Side-chain replacements in a nanobody designed against arsenate reductase

The starting design is a 126-residue nanobody modelled against a largely helical surface of arsenate reductase from Pseudomonadota. All structures and binding effects described here are computed, not measured.

Target sequence: MDLTLWHNPRCSKSREAGKLLADRGVAHAIRLYLKEPPSAEEVMGLANRIGRPVSEIVRTKEKAYRALGLAAADDAALAMAISETPVLLERPILDDGRRAVIGRPPEDILTLN

Starting nanobody: QVQLVESGGGLVQPGGSLRLSCAASGFPSDHLREKHMGWFRQAPGQGLEAVAAIFARYDYGYYADSVKGRFTISRDNSKNTLYLQMNSLRAEDTAVYYCAALFVDEDDEGTVYIYWGQGTLVTVSS

Predicted starting complex, target first:
Amino acid sequence: MDLTLWHNPRCSKSREAGKLLADRGVAHAIRLYLKEPPSAEEVMGLANRIGRPVSEIVRTKEKAYRALGLAAADDAALAMAISETPVLLERPILDDGRRAVIGRPPEDILTLN
Amino acid sequence: QVQLVESGGGLVQPGGSLRLSCAASGFPSDHLREKHMGWFRQAPGQGLEAVAAIFARYDYGYYADSVKGRFTISRDNSKNTLYLQMNSLRAEDTAVYYCAALFVDEDDEGTVYIYWGQGTLVTVSS
């Protein structure tokens, strides 16, 4: 099982999620999505693995969300906006390639399988 | 000096058409396609409303539901110009229309840098 943590090191909840995995010896890859932005297709896939629309994995309190007028956008447009502006992606996310879970609170990542 | 200059506004009857233009100059980059671009409007007594946008490096974006099928956003990178074709105009489309260009710092904080035009008035009235 190839686990990936979608991670922002400057986010306390994302760091806590990483610590939870490390404390339990859970092997995983780190996706620094701010430095390696996802494509729109990757965003759509991630939302599907979480089982939620893209509108529920976007950070609506970000200034970019308001500035880009994203309340009017559909999921395809939101996925493109996240791909061009990855700060819009909610984090942390633990992803095993078939399912994914948003770690808010961080402990929720432990519910993956 | 960064400038966005709108033109093409005016008085038009219901059902009519207008084409707004937004000429861009003075950007650190000379490529409109590298910026999120959009049209916003403000009707009297209303807040600012997003009308349509094109995302950086995509020919895709979105339209507000109130304008879908009637308005078309486009850009001409050779002229550094953004357009809004407005067809089947209604009285409720009356507003000052603003062009905006947006840069988002993609590092850690997502800081937004916005440049606005001065606006162009569209009045739809009999």
């Amino acid at each position: 099982m190839d686990l990936t943590l979608w991670h922002n090191p400057r986010c306390s909840k994302s760091r806590e999620a990483g610590k939870l995995l490390a404390d339990r010896g859970v092997a995983h890859a780190i996706r620094l999505y701010l430095k390696e932005p996802p494509s729109a297709e990757e965003v759509m896939g991630l939302a599907n693995r979480i089982g939620r629309p893209v509108s529920e994995i976007v950070r609506t309190k970000e200034k970019a969300y308001r500035a880009l007028g994203l309340a009017a956008a559909d999921d395809a447009a939101l996925a493109m906006a996240i791909s061009e502006t990855p700060v819009l992606l909610e984090r942390p996310i633990l992803d095993d390639g078939r399912r994914a879970v948003i770690g808010r609170p961080p402990e929720d990542i432990l519910t993956l399988n | 000096q960064v400038q966005l200059v709108e033109s093409g506004g005016g008085l038009v009857q219901p059902g009519g058409s207008l084409r707004l233009s937004c000429a861009a100059s003075g950007f650190p980059s000379d490529h409109l396609r590298e910026k999120h671009m959009g049209w916003f409007r403000q009707a009297p007594g209303q807040g600012l409303e997003a009308v349509a946008a094109i995302f950086a490096r995509y020919d895709y974006g979105y339209y507000a539901d109130s304008v879908k099928g009637r308005f078309t956003i486009s850009r001409d990178n050779s002229k550094n110009t953004l357009y809004l074709q407005m067809n089947s105009l209604r009285a409720e489309d009356t507003a000052v229309y603003y062009c905006a260009a947006l840069f988002v710092d993609e590092d850690d904080e997502g800081t937004v840098y916005i440049y606005w035009g001065q606006g162009t008035l569209v009045t739809v009235s009999s």

Numbering is sequential along each chain, without an antibody scheme. In the binder's CDR2, Phe55, Tyr58 and Tyr60 surround target Met80, while Tyr62 hydrogen-bonds to the backbone of target Leu68 and Gly69. CDR1 contributes His36, and CDR3 covers target Ala64, Ala67 and Pro86. Each mutant derives from the best design so far, called the parent, and only improvements are carried forward.

1. Binder glutamate 106, which rests on target Pro86, is changed to proline. Versus the parent, the mutant is predicted to bind about equally well, and it is not kept. The proline cannot be placed reliably, but the tie suggests that the glutamate contributes little.

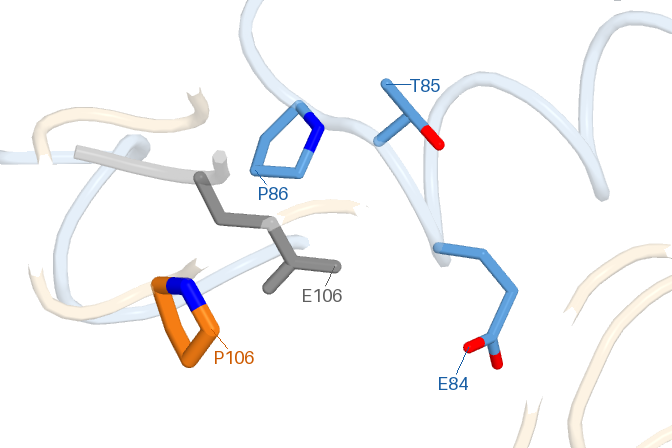
Glutamate 106 to proline, overlaid on the parent's pose, with the old side chain gray, the new one orange, and target Glu84, Thr85 and Pro86 blue. These views use one predicted model apiece and draw its polar contacts as dashes; some don't hold up in repeat predictions, and the text doesn't count them.

2. The replacements are tyrosine 60 to histidine, glycine 61 to leucine and valine 104 to tyrosine. The original tyrosine contacts target Ala76, Ala77 and Met80, the glycine grazes Ala77, and the valine meets Ala64 and Thr85. Following these changes, the target is expected to be bound less well. No dependable pose emerges, though lost packing or crowding could be responsible.

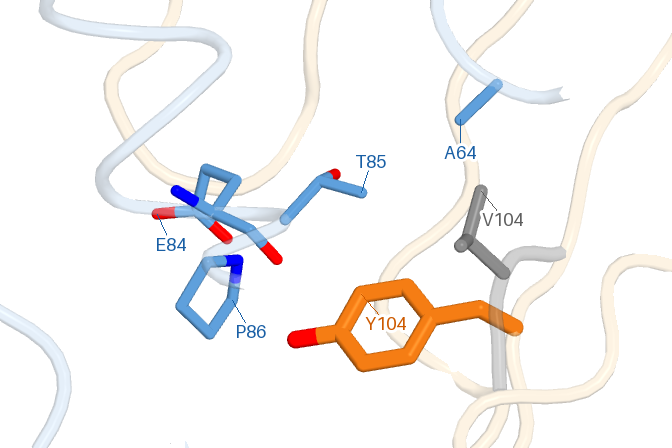
Valine 104 to tyrosine, overlaid on the parent's pose, with target Ala64 and Thr85.

3. Binder valine 112, lying against target Lys63, Ala64 and Ala67, is changed to phenylalanine. The replacement makes predicted binding better, and the mutant becomes the parent. The ring retains target Lys63 and Ala64, perhaps covering their nonpolar atoms more fully. Elsewhere, binder Lys35 gains a salt bridge to target Glu84 and framework Phe40 reaches target Gly69, while binder His36 loses its hydrogen bond to target Thr85.

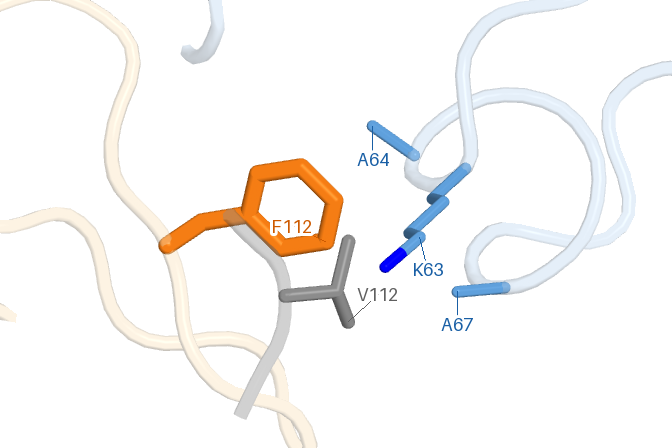
Valine 112 to phenylalanine, with target Lys63, Ala64 and Ala67.

4. Phenylalanine 55 to methionine is combined with tyrosine 60 to asparagine. Both rings contact target Ala77 and Met80, and the tyrosine now hydrogen-bonds to target Asp74. Compared with the parent, the mutant is predicted to bind worse. Its placement is uncertain, but removing both rings plausibly uncovers this hydrophobic patch.

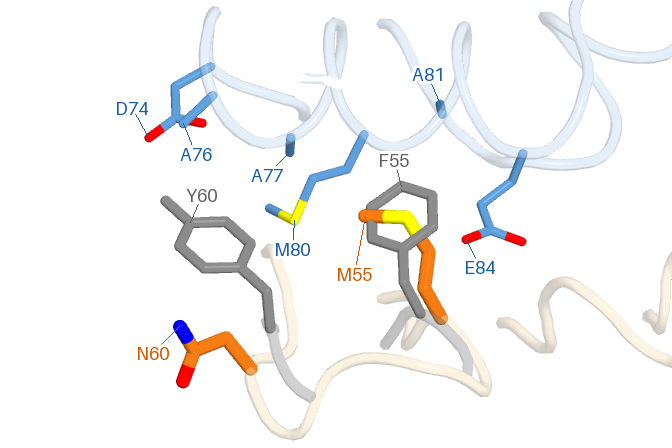
Phenylalanine 55 to methionine and tyrosine 60 to asparagine, with target Asp74, Ala77 and Met80.

5. Tyrosine 58 to arginine accompanies tyrosine 62 to glutamate. The former tyrosine lies on target Met80 and Glu84 and hydrogen-bonds to Ser83 and the Ala40 backbone; the latter bonds to the target's Leu68 backbone. After these replacements, the target is expected to be bound far worse. No reliable geometry results, but charged side chains probably substitute poorly for rings that both pack and hydrogen-bond.

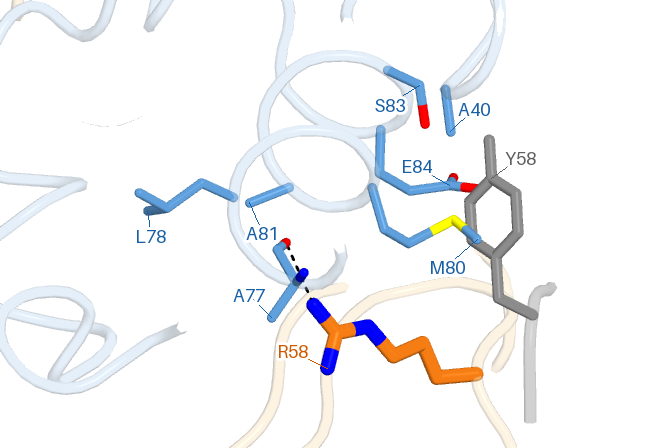
Tyrosine 58 to arginine, with target Ala40, Met80, Ser83 and Glu84.

6. The replacements are phenylalanine 55 to leucine, glutamate 109 to proline and glycine 110 to leucine. The phenylalanine contacts target Ala77, Met80 and Ala81, the glutamate meets target Leu34 and Lys35, and the glycine skims target Val87. Together they improve predicted binding and are carried forward. Binder Leu55 keeps the ring's partners, Pro109 meets target Pro86, and Leu110 reaches target Arg10, Leu34 and Val87. Added packing and a stiffer CDR3 may outweigh the loss of binder Lys35's salt bridge.

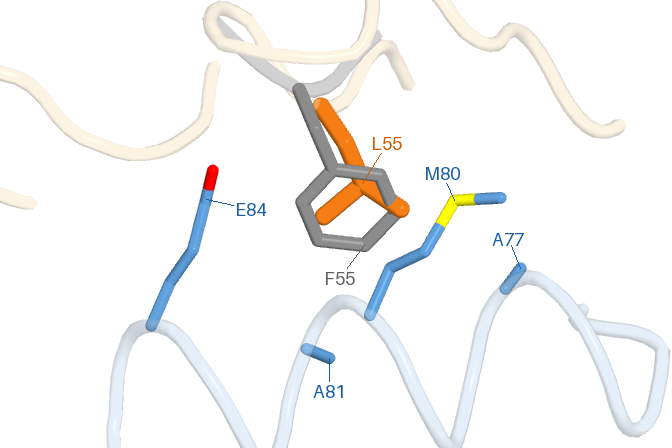
Phenylalanine 55 to leucine, with target Ala77, Met80 and Ala81.

7. This mutant combines arginine 57 to threonine, leucine 110 to phenylalanine and phenylalanine 112 to histidine. In the parent, these positions respectively form a salt bridge with target Glu84, contact target Arg10, Leu34 and Val87, and cover target Lys63 and Ala64. Versus the parent, computed binding is worse. The salt bridge disappears, Phe110 keeps only target Leu34, and His112 makes only glancing contact. Any of these losses could contribute.

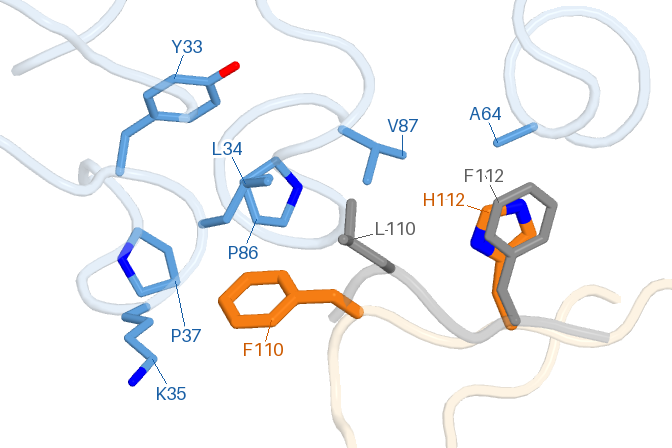
Leucine 110 to phenylalanine and phenylalanine 112 to histidine, with target Leu34, Ala64 and Val87.

8. Histidine 36 to alanine joins tyrosine 60 to phenylalanine and leucine 110 to phenylalanine. The histidine touches target Leu68, the tyrosine bonds to target Asp74, and the leucine's partners include target Val87. Following these changes, the target is expected to be bound far worse. Ala36 still meets target Leu68, but Phe60 lacks the hydroxyl for target Asp74, and Phe110 again misses target Val87. Both losses are plausible causes, although neither is isolated.

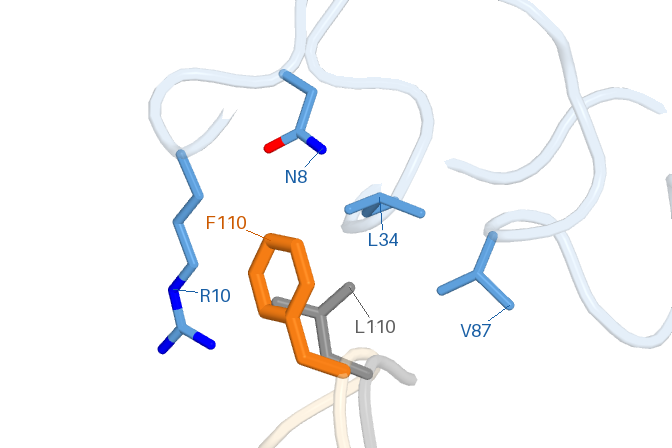
Leucine 110 to phenylalanine, with target Arg10, Leu34 and Val87.

9. Leucine 55 to tyrosine is paired with tyrosine 62 to threonine. The leucine sits on target Ala77, Met80 and Ala81; the original tyrosine covers target Leu70, Ala72, Ala73 and Ala77 besides making its backbone hydrogen bond. The pair makes predicted binding far worse. The pose is unresolved, but threonine is probably too short to span that loop, and Tyr55 may bury a hydroxyl unfavorably.

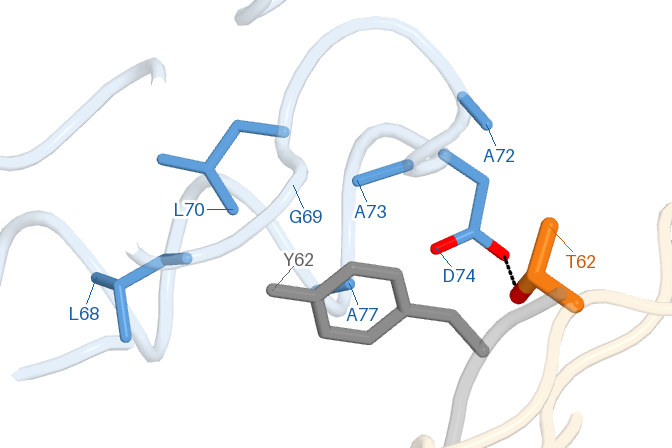
Tyrosine 62 to threonine, with target Leu68, Leu70, Ala73 and Ala77.

10. In CDR1, lysine 35 to leucine accompanies histidine 36 to asparagine. The lysine now only brushes target Glu84, and the histidine contacts target Leu68. Relative to the parent, the mutant is predicted to bind better, and it takes the parent's place. Asn36 retains target Leu68, Leu35 has no consistent partner, and binder Phe112 exchanges target Lys63 for Thr85. These contacts do not clearly explain the gain.

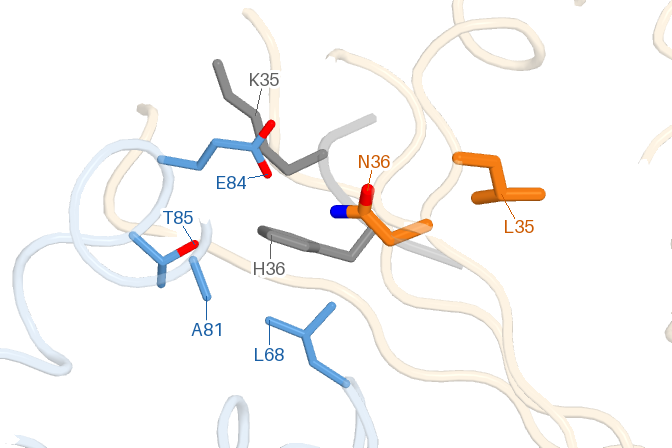
Lysine 35 to leucine and histidine 36 to asparagine, with target Leu68 and Glu84.

11. The replacements are arginine 57 to lysine and tyrosine 60 to arginine. Here the original arginine just grazes target Glu84, while the tyrosine bonds to target Asp74 and covers Ala77 and Met80. With both changes, the target is expected to be bound far worse. Lys57 lies against target Glu84, but Arg60 finds no lasting contact, making the lost tyrosine the likelier cause.

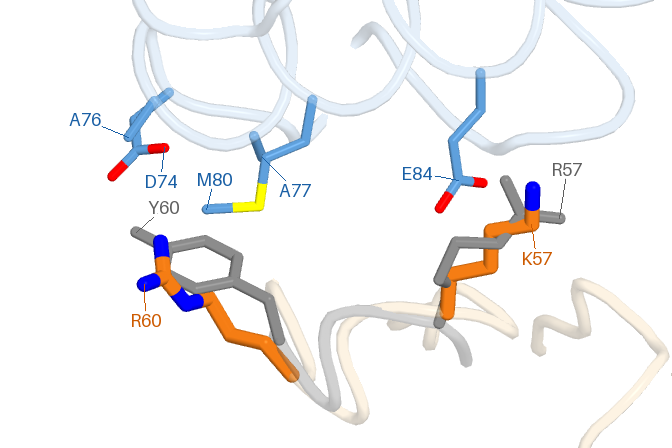
Arginine 57 to lysine and tyrosine 60 to arginine, with target Asp74, Met80 and Glu84.

12. Alanine 53 to serine is combined with tyrosine 62 to arginine. The alanine scarcely reaches target Leu68, whose backbone the tyrosine hydrogen-bonds. The replacements make computed binding far worse. No trustworthy pose is obtained, but a flexible, charged arginine probably suits the alanine-rich surface poorly.

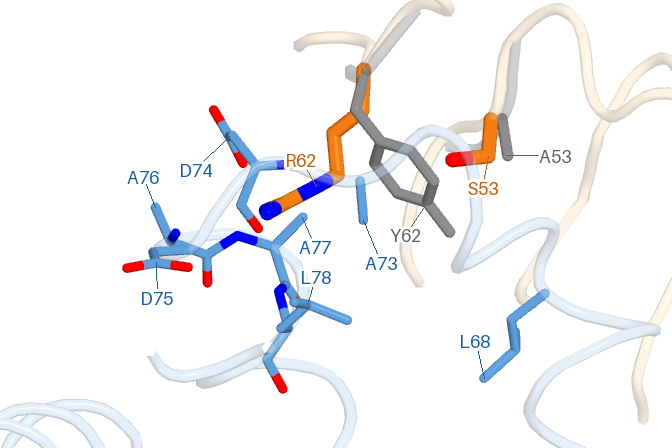
Alanine 53 to serine and tyrosine 62 to arginine, overlaid on the parent's pose, with target Leu68, Ala73 and Ala77.

13. Leucine 35 to isoleucine accompanies alanine 56 to isoleucine. Neither original residue touches the target consistently. Versus the parent, the mutant is predicted to bind better, and it is carried forward. Ile35 now rests on target Glu84, Ile56 still lacks a regular partner, and binder Arg33 and Arg57 gain salt bridges to that glutamate. The branched side chains may help position the two loops around it.

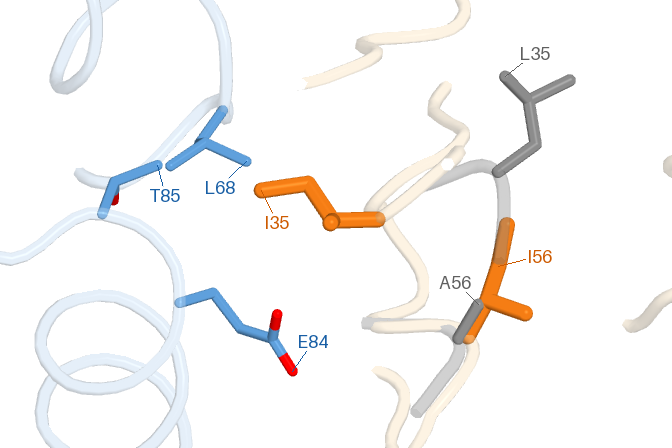
Leucine 35 to isoleucine and alanine 56 to isoleucine, with the earlier binder overlaid on the mutant's pose beside target Leu68, Glu84 and Thr85.

14. Binder tyrosine 58, which contacts target Met80 and Glu84 and hydrogen-bonds to Ser83, is changed to valine. Following this replacement, the target is expected to be bound less well. Valine retains only target Met80, and binder Leu102 loses target Ala67. The tyrosine's reach and hydroxyl therefore seem useful.

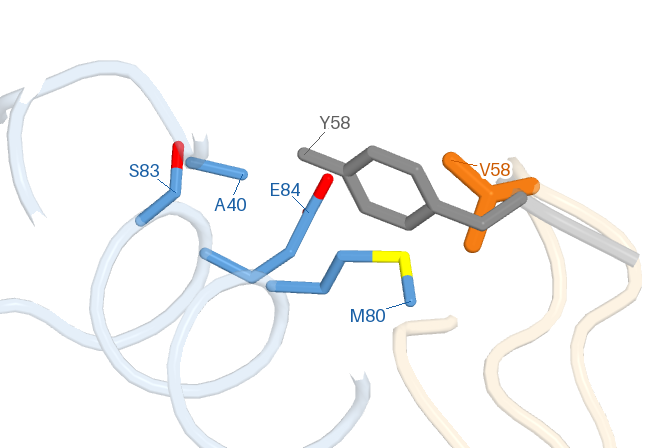
Tyrosine 58 to valine, with target Met80, Ser83 and Glu84.

15. Isoleucine 35 to leucine is paired with isoleucine 114 to glutamate. The isoleucines contact target Glu84 and Ala67, respectively. The pair makes predicted binding far worse. The new contacts cannot be assigned, but leucine appeared at position 35 in an earlier parent, so placing a charge against target Ala67 may be the larger problem.

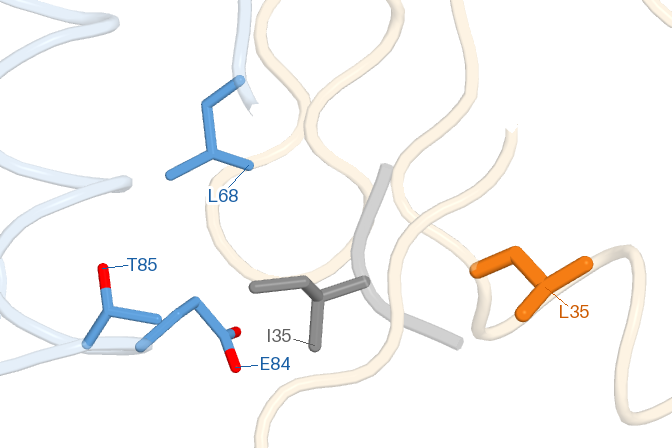
Isoleucine 35 to leucine, overlaid on the parent's pose, with target Leu68, Glu84 and Thr85.

16. Asparagine 36 to serine accompanies arginine 57 to leucine. The asparagine touches target Leu68, and the arginine forms a salt bridge with target Glu84. Against the parent, the mutant is predicted to bind far worse. Its pose is uncertain, but leucine cannot form that bridge, and serine may fall short of target Leu68.

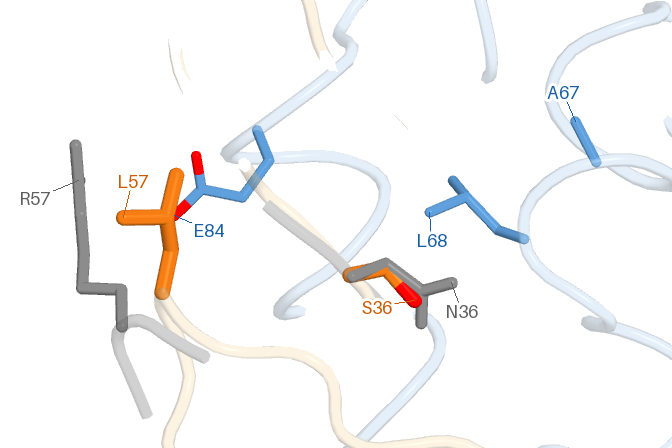
Asparagine 36 to serine and arginine 57 to leucine, overlaid on the parent's pose, with target Leu68 and Glu84.

The best design overall is mutant 13, which has a confidently modelled interface and is predicted to bind far better than the start. It carries Ile35, Asn36, Leu55, Ile56, Pro109, Leu110 and Phe112.

Final nanobody: QVQLVESGGGLVQPGGSLRLSCAASGFPSDHLREINMGWFRQAPGQGLEAVAAILIRYDYGYYADSVKGRFTISRDNSKNTLYLQMNSLRAEDTAVYYCAALFVDEDDPLTFYIYWGQGTLVTVSS

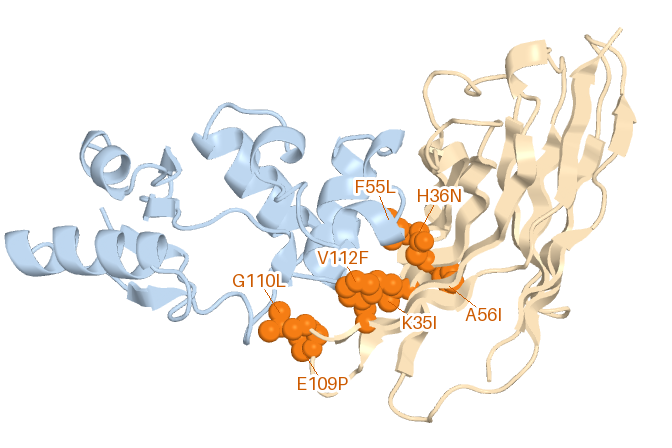
The final complex, with the target pale blue, the binder pale orange and side chains that differ from the start as orange spheres.

The predictions favor a binder whose CDR2 tyrosines cover the target's nonpolar surface while hydrogen-bonding at its edges: Tyr58 to target Ser83, Tyr60 to target Asp74, and Tyr62 to the target's Leu68 backbone. Every mutant lacking one of them is predicted to bind worse, although only Tyr58 is replaced alone.

Around this core, the models favor nonpolar binder side chains: Leu55 on target Ala77 and Met80, Leu102 and Ile114 on target Ala67, Pro109 on target Pro86, Leu110 on target Leu34 and Val87, and Phe112 on target Lys63 and Ala64. Target Glu84 is best served by binder Arg33 and Arg57, with Ile35 alongside and Asn36 on target Leu68. Among the retained replacements, only Phe112 shows its benefit in isolation. Largely from combined replacements, the predictions argue against shortening or charging the tyrosine positions, removing Arg57, or introducing phenylalanine at 110, histidine at 112 or glutamate at 114.